# A nanobody for the acid-ringed arginine of an HNH endonuclease

One arginine gives this site its character: it stands on a loop with glutamates close by in the fold, so the surface offers both charges within a short span. Around it, strands and loops add aromatic and small neutral side chains.

The target is an HNH endonuclease, and the sequence may be a single domain of it: MNKTNRHGLSRSVPADVKREVRQRCGFGCVICGFAFYEYEHFAPDYVDATEHDPKGMTLLCSQCNQKRARGRLSAHSVALANANPKCLERGFASEMFDFHSDPIEIVFAGVTFYNCKHLIVVNERPILSVEPSLGGDSPVMLSGIFCDSVGRETLYITENEWSVDADYWDVDCEGPRITIRSAPRQITLVLRLNSPKGIVIERIDMLFEGVRFIGNKDELKFSFDGIHWRKWIGCSVENCMIGIAISSSHVAANDSIYELEV

The binder is a nanobody, and the first parent is: QVQLQESGGGLVQAGGSLRLSCAAAGRIFGDFTIGWFRQAPGKEREFVGTMKWRSDSTYYADSVKGRFIISRDNAKNTVYLQMNSLKPEDTAVYYCAANLYFSRLTGEFDYWGQGTQVTVSS

In silico complex, binder last:
């Protein structure tokens, strides 16, 4: 049995209420902009709430939430930040990946990459790249880009810092997953954090450099025309400068070149 | 997705100064690199300098180092190229360009402005 407050209200917040709060807040803490947060009642506080009203709720990271609990951050300051959220002001929510393995393991749908500099390259443009660290705690630096199914950029990675567009339809950053949706039930990316080992792309539906990518945990497939598809199922790519290379007339993996199947 | 427009070009005497602006429109939410390039008549396009957006880190071609300064205005999504101690050899069409993520393996930038003419008279 879930605990309730003095008015019988469960702590479980309905998914549609959560989405409304996320969308209004720009997918991050309203004070600091971190894409690491909880849903918090502030008008009124949860103990006095009779409903989960999205207009009385906000996103706060753990540090800001603790400052509220310890009297170091007022409800008035939270209300001001909720009216002008950090992520909407700056245009993005962001957080750092925590990598502490060498090699890191990047699972891109049905393909696992180890020790590759450029994981997937389309027409000379890499989707993901791994560089040696320049002296930080992490042994490697990941950089990358993801798009939705019509080619709009949704997520950037710059030297282990990932950023999501605060003006996108929905970005859910709860738990170990980043889920990006272009519309109700239209997932374009599910990225799971697998700290400290790496990351896992569990779902993808993107258009990148004219190439459509569709993937789940079992397979990655791509198409130039939406009709003819090439796929990889449960394989790994290791020790390559370029893991998979795709161009207008051919595909290469493990530095090999393949003709397109029609 | 990103549209770039240069302005501020014109005619200036040698030894003078000029400030170019590059206004960015569209969706800009990642950390990106803004670059300035120039092309004189009959020559290939050459690199002038770059700035990384979040770190303000700059890098300049040797021919302009110490004379040109890249800066920005966060409130206006605008990057500036301050050109000082101008020489006749600085005469060119100046372009701004942007990469919103790591550039192509060939080194090409993804987004380009249309250019602005700078003419430095003797």
């Amino acid at each position: 049995m879930n605990k309730t407050n003095r008015h019988g209200l469960s702590r479980s917040v309905p998914a549609d209420v959560k989405r409304e709060v996320r969308q209004r807040c720009g997918f991050g803490c309203v004070i600091c902009g971190f894409a690491f947060y909880e849903y918090e009642h502030f008008a009124p506080d949860y103990v006095d709430a009779t409903e989960h009203d999205p207009k009385g709720m906000t996103l706060l990271c753990s540090q800001c939430n603790q400052k509220r609990a310890r009297g170091r951050l007022s409800a008035h300051s939270v209300a001001l930040a909720n009216a002008n959220p950090k992520c909407l002001e700056r245009g993005f929510a962001s957080e750092m990946f925590d990598f502490h393995s060498d090699p890191i393991e990047i699972v891109f749908a049905g393909v696992t990459f180890y020790n590759c500099k450029h994981l997937i390259v389309v027409n000379e443009r890499p989707i993901l790249s791994v560089e040696p660290s320049l002296g930080g705690d992490s042994p490697v630096m990941l950089s990358g880009i993801f798009c939705d199914s019509v080619g709009r950029e949704t997520l950037y990675i710059t030297e282990n810092e990932w950023s999501v567009d605060a003006d996108y339809w929905d970005v859910d950053c709860e738990g170990p997953r980043i889920t990006i949706r272009s519309a109700p039930r239209q997932i374009t990316l599910v990225l799971r954090l697998n700290s400290p080992k790496g990351i896992v792309i569990e779902r993808i539906d993107m258009l990148f450099e004219g190439v459509r990518f569709i993937g789940n945990k079992d397979e990655l497939k791509f198409s130039f025309d939406g009709i003819h598809w090439r796929k990889w199922i449960g394989c790994s790519v290791e020790n390559c400068m370029i893991g998979i290379a795709i161009s207008s007339s051919h595909v290469a993996a493990n530095d090999s070149i393949y003709e397109l199947e029609v | 997705q990103v549209q770039l427009q240069e302005s501020g070009g014109g005619l200036v005497q040698a030894g003078g100064s000029l400030r170019l602006s590059c206004a960015a429109a569209g969706r800009i939410f990642g950390d990106f690199t803004i670059g300035w390039f120039r092309q004189a008549p009959g020559k290939e396009r050459e690199f002038v300098g770059t700035m990384k957006w979040r770190s303000d880190s700059t890098y300049y071609a040797d021919s302009v180092k110490g004379r040109f300064i890249i800066s920005r205005d966060n409130a206006k999504n605008t990057v500036y190229l301050q050109m000082n101690s101008l020489k006749p050899e600085d005469t060119a069409v100046y372009y701004c360009a942007a990469n919103l993520y790591f550039s192509r393996l060939t080194g090409e930038f993804d987004y380009w402005g249309q250019g602005t003419q700078v003419t430095v008279s003797s």

Numbering runs sequentially along each chain, not by an antibody scheme. All structures and outcomes here are computed from modelled interfaces; none has been measured.

The arginine is target R125. In the starting model, binder D110 forms a salt bridge with it, and R104 packs on it while pairing with target E209. CDR1 and CDR2 cover the strand side, around target F92, Y156 and E161. Each candidate below is compared with the parent, the best design so far.

1. The first candidate combines the swaps F32W, K52R, N99D and L100Y. Its predicted binding is stronger, so it becomes the parent. In CDR2, K52 hardly meets target E159, whereas R52 forms a salt bridge with it. In CDR3, D99 gains a salt bridge with target R125, and Y100 adds a hydrogen bond to E153 while still packing on Y156. Position 32 has no steady target contact either way. The added charge pairs probably help, but the four swaps are not separated.

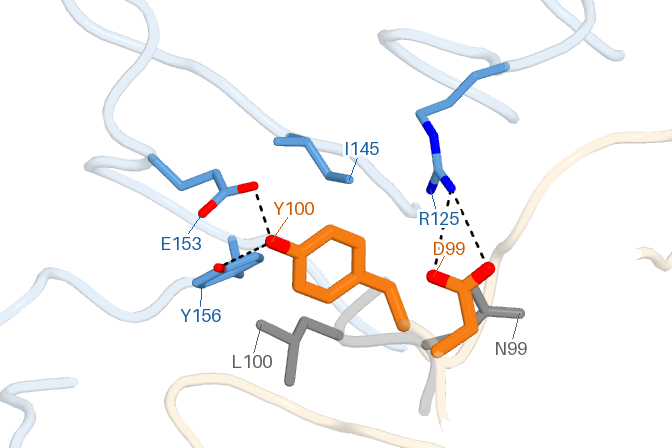
Close-up of L100Y and N99D, with the old side chains gray, the new ones orange and target residues R125, I145, E153 and Y156 blue. Only one of the repeated predictions is pictured each time, with dashes for its possible hydrogen bonds; a bond that most other predictions lack is treated as absent in the text.

2. The next candidate carries R104K in CDR3. It scores below the parent, which stays. R104 pairs with target E209, packs on R125 and hydrogen-bonds to the backbone of N123. The model gives K104 no dependable placement. Lysine keeps the positive charge but has fewer hydrogen-bonding groups, which may be why it is a poor substitute.

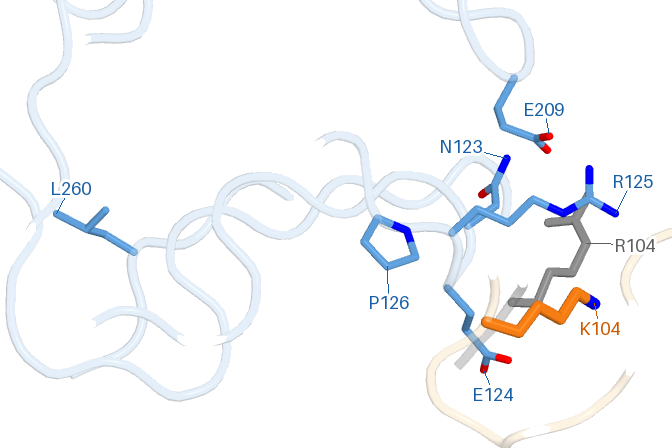
Close-up of R104K near target residues N123, E124, R125, P126, E209 and L260.

3. Here the swap is R52H, in CDR2. The modelled interface deteriorates severely, and the parent is kept. R52 packs on target E159 and forms a salt bridge with it; H52 has no reliable pose to read. Histidine is shorter and often uncharged, so it probably cannot replace that pairing.

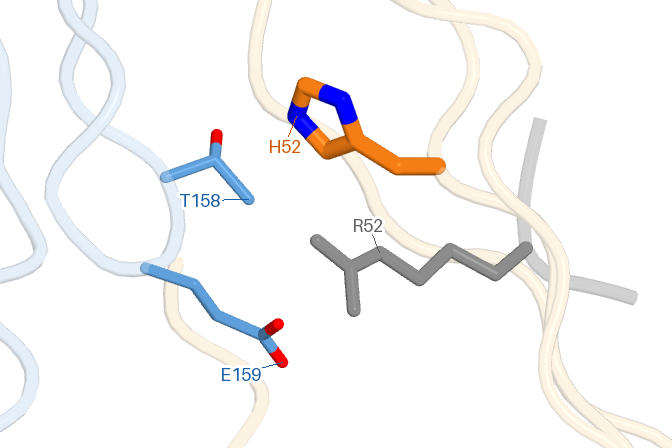
Close-up of R52H beside target residues T158 and E159.

4. This candidate pairs R27L in CDR1 with Y111V in CDR3. Predicted affinity decreases sharply, and the parent stands. R27 forms salt bridges with target D165 and D167 and also meets G91, while Y111 has no steady target contact. Neither new side chain is placed with confidence. Leucine cannot pair with acids, a likely part of the loss, though the swaps were not tested apart.

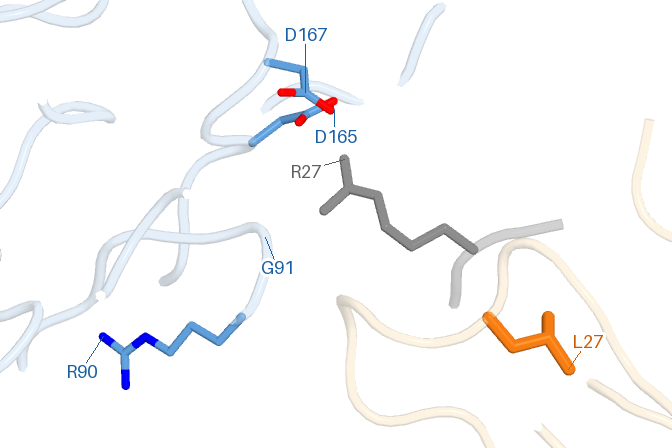
Close-up of R27L, laid onto the earlier design's pose, with target residues R90, G91, D165 and D167.

5. Four swaps come together: G30R, R52V, R104K and D110Y. The candidate scores far below the parent and is not carried forward. In the parent, R52 pairs with target E159, R104 with E209 and D110 with R125, while G30 only grazes Y156. The variant's own contacts cannot be trusted. Losing charge at 52 and 110 plausibly hurts, but the blame cannot be divided.

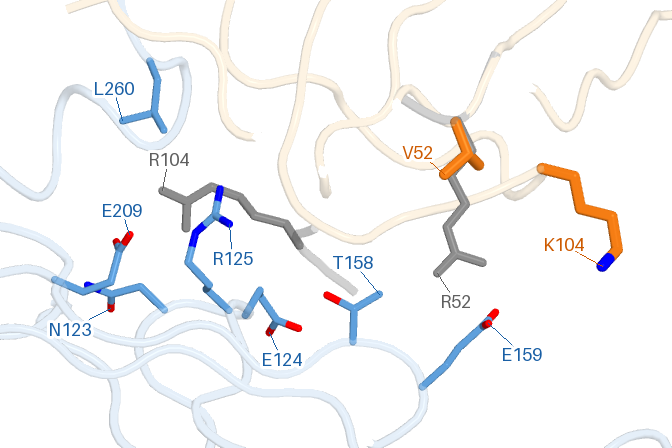
Close-up of R104K and R52V, laid onto the earlier design's pose, with target residues N123, E124, R125, T158, E159, E209 and L260.

6. F29R in CDR1 is combined with R52N in CDR2. Predicted binding is much weaker, leaving the parent in place. F29 packs on target F92, Y156, V164 and D165, and R52 holds its salt bridge with E159. No dependable pose shows what replaces them. Asparagine has no charge to offer E159, which may contribute; the effect of F29R remains unisolated.

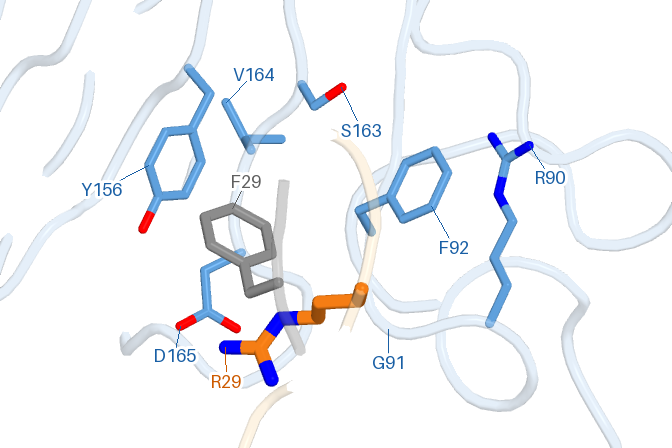
Close-up of F29R, laid onto the earlier design's pose, with target residues R90, G91, F92, Y156, S163, V164 and D165.

7. A single CDR3 swap, F102L, defines this candidate. The modelled interface improves, and L102 enters the parent. F102 packs on target S143, G144 and I145; L102 keeps those neighbors, adds P126, and its backbone hydrogen-bonds to R125. Leucine's smaller size may suit this patch better. Elsewhere, R27 loses its salt bridge with D167.

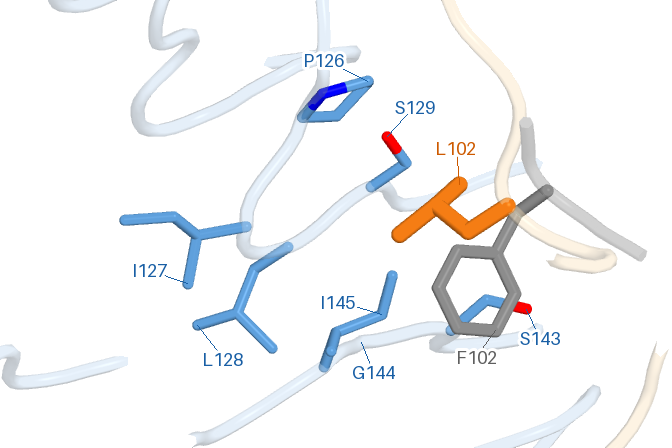
Close-up of F102L with target residues P126, I127, L128, S129, S143, G144 and I145.

8. Y100L and L102I, both in CDR3, are made together. The candidate scores below the parent, so the parent remains. L100 keeps packing on target Y156 but loses the hydrogen bond to E153 and the packing on R125 and I145. I102 retains P126 and S143 but gives up G144, I145 and the backbone hydrogen bond to R125. Losing tyrosine's hydroxyl is one plausible cause, not a proven share.

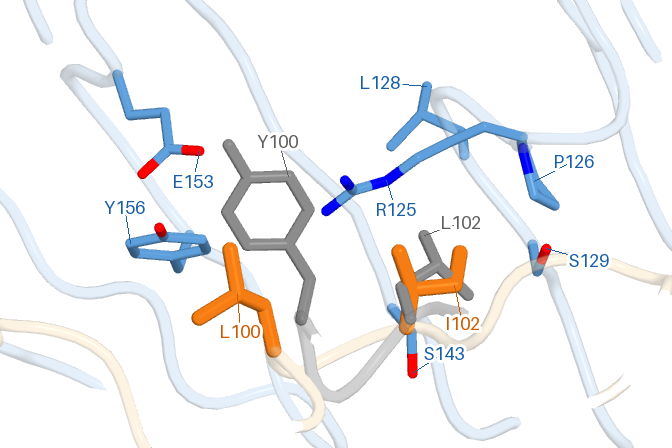
Close-up of L102I and Y100L with target residues R125, P126, L128, S129, S143, E153 and Y156.

9. R27H is the only swap here. Predicted affinity is essentially unchanged, and the parent is retained. R27 forms salt bridges with target E153 and D165 but lies near the like-charged R152. H27 hydrogen-bonds to D165 and packs on D165 and D167. Histidine is still polar enough to engage an acid, which may explain the near tie.

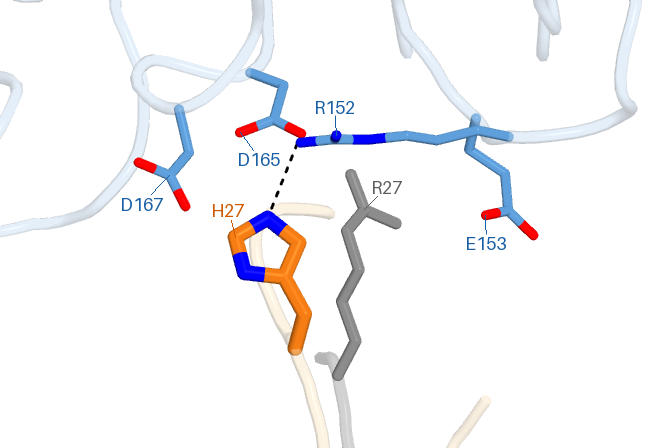
Close-up of R27H with target residues R152, E153, D165 and D167.

10. S103V and T106S sit close together in CDR3. This candidate's predicted binding is stronger, and both swaps are carried forward. Their direct contacts are slight: V103 grazes target R125 and P126, and S106 touches E124 more lightly than T106 did. Nearby, Y101 gains packing on S143 and L102 on I127, while L105 loses V121. These modest shifts do not clearly explain the gain or show which swap matters.

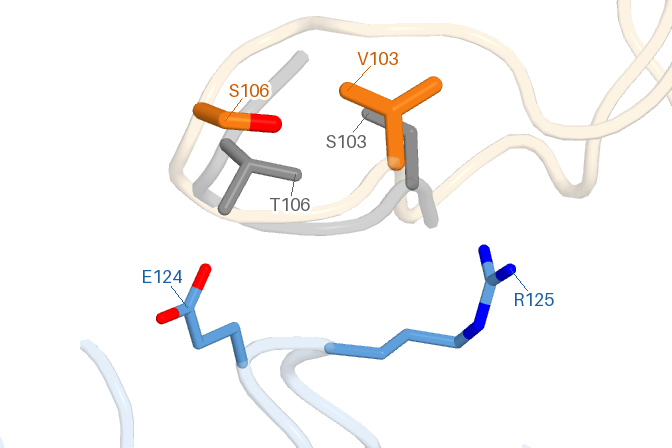
Close-up of S103V and T106S with target residues E124 and R125.

11. The swaps are D31I, Y100L, L102F and V103E. Predicted affinity falls far below the parent's, and the parent holds. I31 loses D31's packing on target T158. L100 no longer reaches E153, though its backbone hydrogen-bonds to Y156. F102 still packs on P126, S143 and G144, while E103 has no steady contact. Y101 also loses its hydrogen bond to E159. The lost polar contacts may weaken the interface, but no single swap can be blamed.

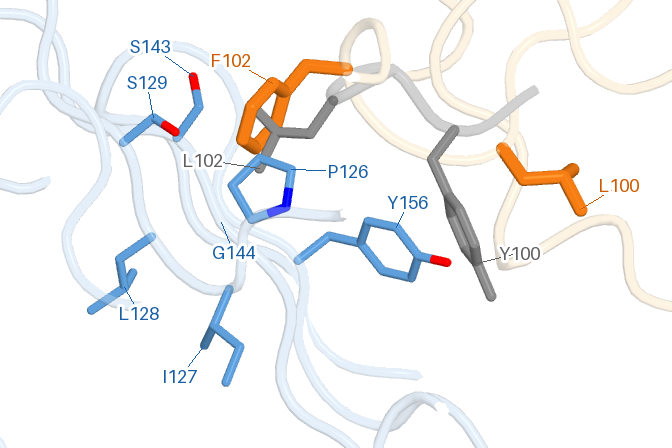
Close-up of L102F and Y100L with target residues P126, I127, L128, S129, S143, G144 and Y156.

12. This candidate joins F29L, Y100L, R104Y and L105I. The modelled interface is far worse, and the parent is unchanged. The parent's F29 packs around target Y156 and D165, Y100 hydrogen-bonds to E153, R104 pairs with E209, and L105 packs on H118 and P126. The replacements have no trustworthy pose. Tyrosine at 104 cannot supply arginine's positive charge, one possible cause among four swaps.

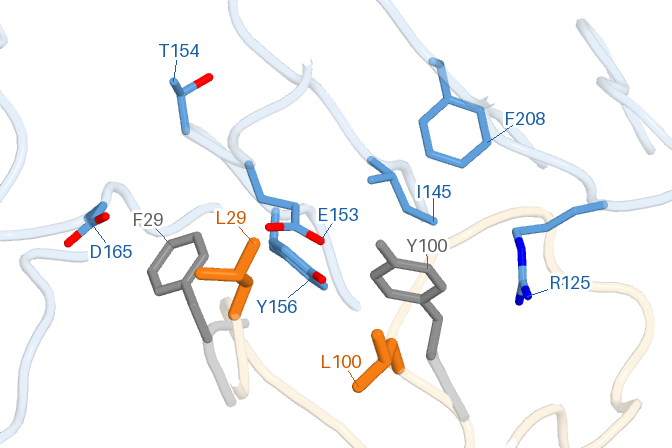
Close-up of F29L and Y100L, laid onto the earlier design's pose, with target residues R125, I145, E153, T154, Y156, D165 and F208.

13. L105Y and S106E change neighboring CDR3 positions. The candidate scores far below the parent, which is kept. L105 packs on target H118 and P126 and shares a backbone hydrogen bond with E124; S106 only brushes E124. The new side chains are not reliably placed. A glutamate at 106 could repel E124, but the bulkier Y105 may matter as much.

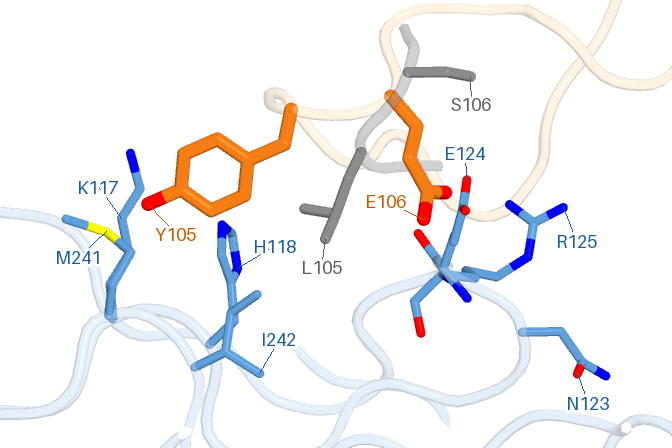
Close-up of L105Y and S106E, laid onto the earlier design's pose, with target residues K117, H118, N123, E124, R125, M241 and I242.

14. I28T is a lone swap in CDR1. The modelled interface improves, and T28 joins the parent. Neither I28 nor T28 has a steady target contact, so any benefit must be indirect. Elsewhere, R54 gains a salt bridge with target D165, D31 packs on Y156 and L105 packs on V121, while R27 loses D165 and F29 loses E153 and T154. This mixed exchange leaves the cause open.

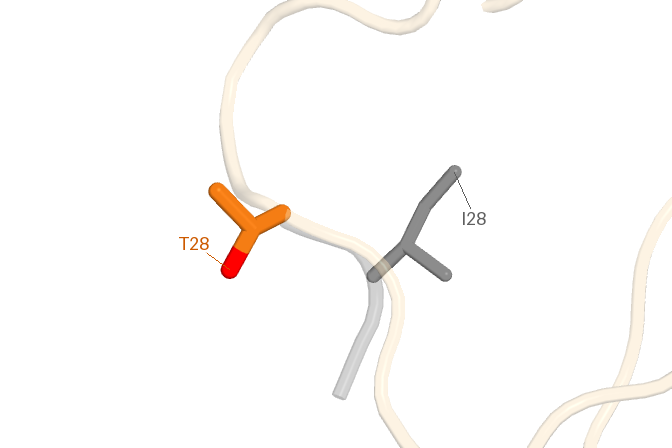
Close-up of I28T, where no target residue is close enough to be drawn.

15. D99Q, Y100W, Y101F and L102E replace four consecutive CDR3 residues. Predicted binding is far weaker, and the parent persists. In the parent, D99 pairs with target R125, Y100 and Y101 hydrogen-bond to E153 and E159, and L102 packs on P126, L128 and G144. The variant's contacts cannot be read. Glutamine lacks the charge for D99's salt bridge, a plausible but unisolated part of the loss.

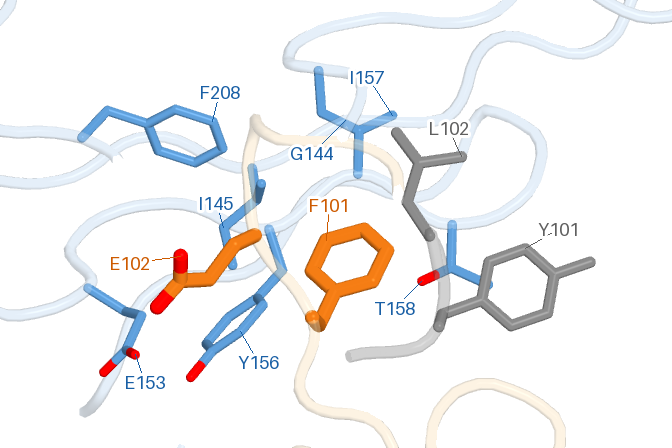
Close-up of L102E and Y101F, laid onto the earlier design's pose, with target residues G144, I145, E153, Y156, I157, T158 and F208.

16. G30L is the sole swap, in CDR1. The candidate scores far below the parent and is set aside. G30 just grazes target Y156, whereas L30 packs on Y156 and D165. That local gain coincides with losses: R54 gives up its salt bridge with D165, and Y101 its contacts with E159. The larger side chain may crowd the neighboring interactions.

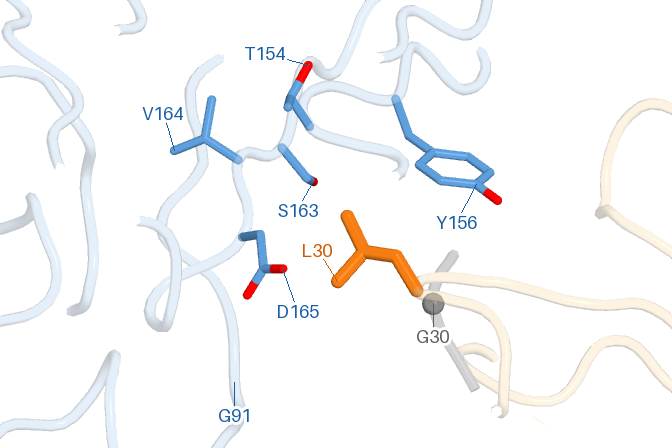
Close-up of G30L with target residues G91, T154, Y156, S163, V164 and D165.

17. R52S returns to CDR2. Predicted affinity decreases greatly, and the parent is not replaced. R52 now packs on target T158 and forms a salt bridge with E161. S52 has no dependable pose. Serine is short and neutral, so it probably cannot maintain the charge pair.

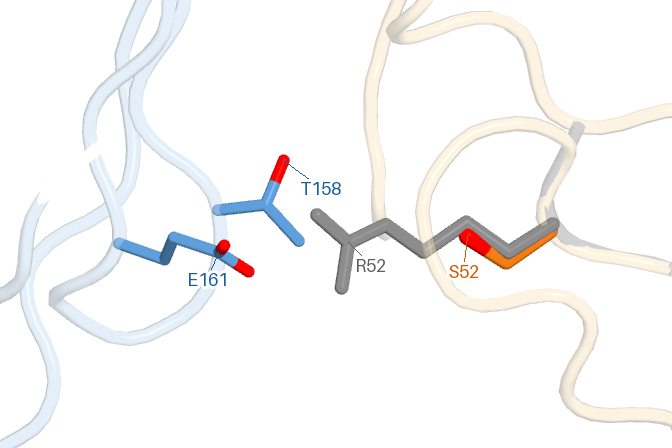
Close-up of R52S with target residues T158 and E161, laid onto the earlier design's pose.

The best design overall is the candidate with I28T, built on the earlier accepted swaps. Its predicted binding is far stronger than the starting design's: QVQLQESGGGLVQAGGSLRLSCAAAGRTFGDWTIGWFRQAPGKEREFVGTMRWRSDSTYYADSVKGRFIISRDNAKNTVYLQMNSLKPEDTAVYYCAADYYLVRLSGEFDYWGQGTQVTVSS

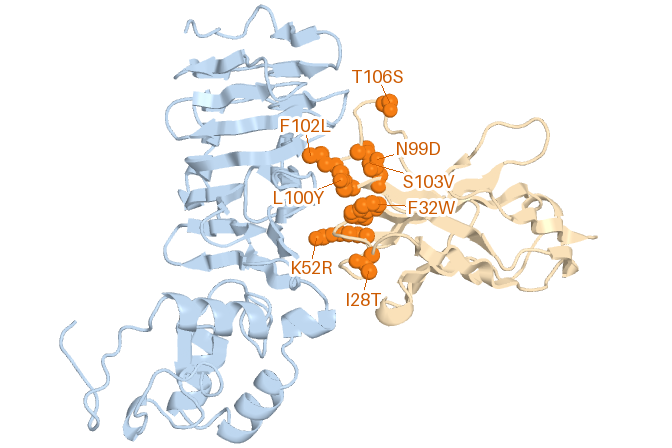
The whole final complex, with the target pale blue, the binder pale orange and the side chains that differ from the start shown as orange spheres.

What this target wants, according to the predictions, is a binder that matches its charges and keeps its packing compact. Position 52 gives the clearest lesson: they favor arginine facing target E159 and E161, and histidine or serine alone is very costly. Position 104 also favors arginine, near E209 and N123; lysine alone is worse. Position 27 is more tolerant, since histidine nearly matches arginine beside the acids, while leucine fared badly only alongside another swap.

Acids at 99 and 110 suit target R125, and tyrosines at 100 and 101 can hydrogen-bond to E153 and E159, though none of these four positions was tested alone. At 102, leucine is favored over phenylalanine beside P126 and G144; isoleucine and glutamate appeared only in losing combinations. Leucine at 105 and phenylalanine at 29 look worth keeping, with the same caution.

Glycine at 30 should stay small, as leucine there is strongly disfavored. Threonine at 28 helps without touching the target, and V103 with S106 helps as a pair, for reasons the contacts leave unclear. Above all, avoid neutral replacements at 52, bulk at 30 and, more tentatively, added acid near E124.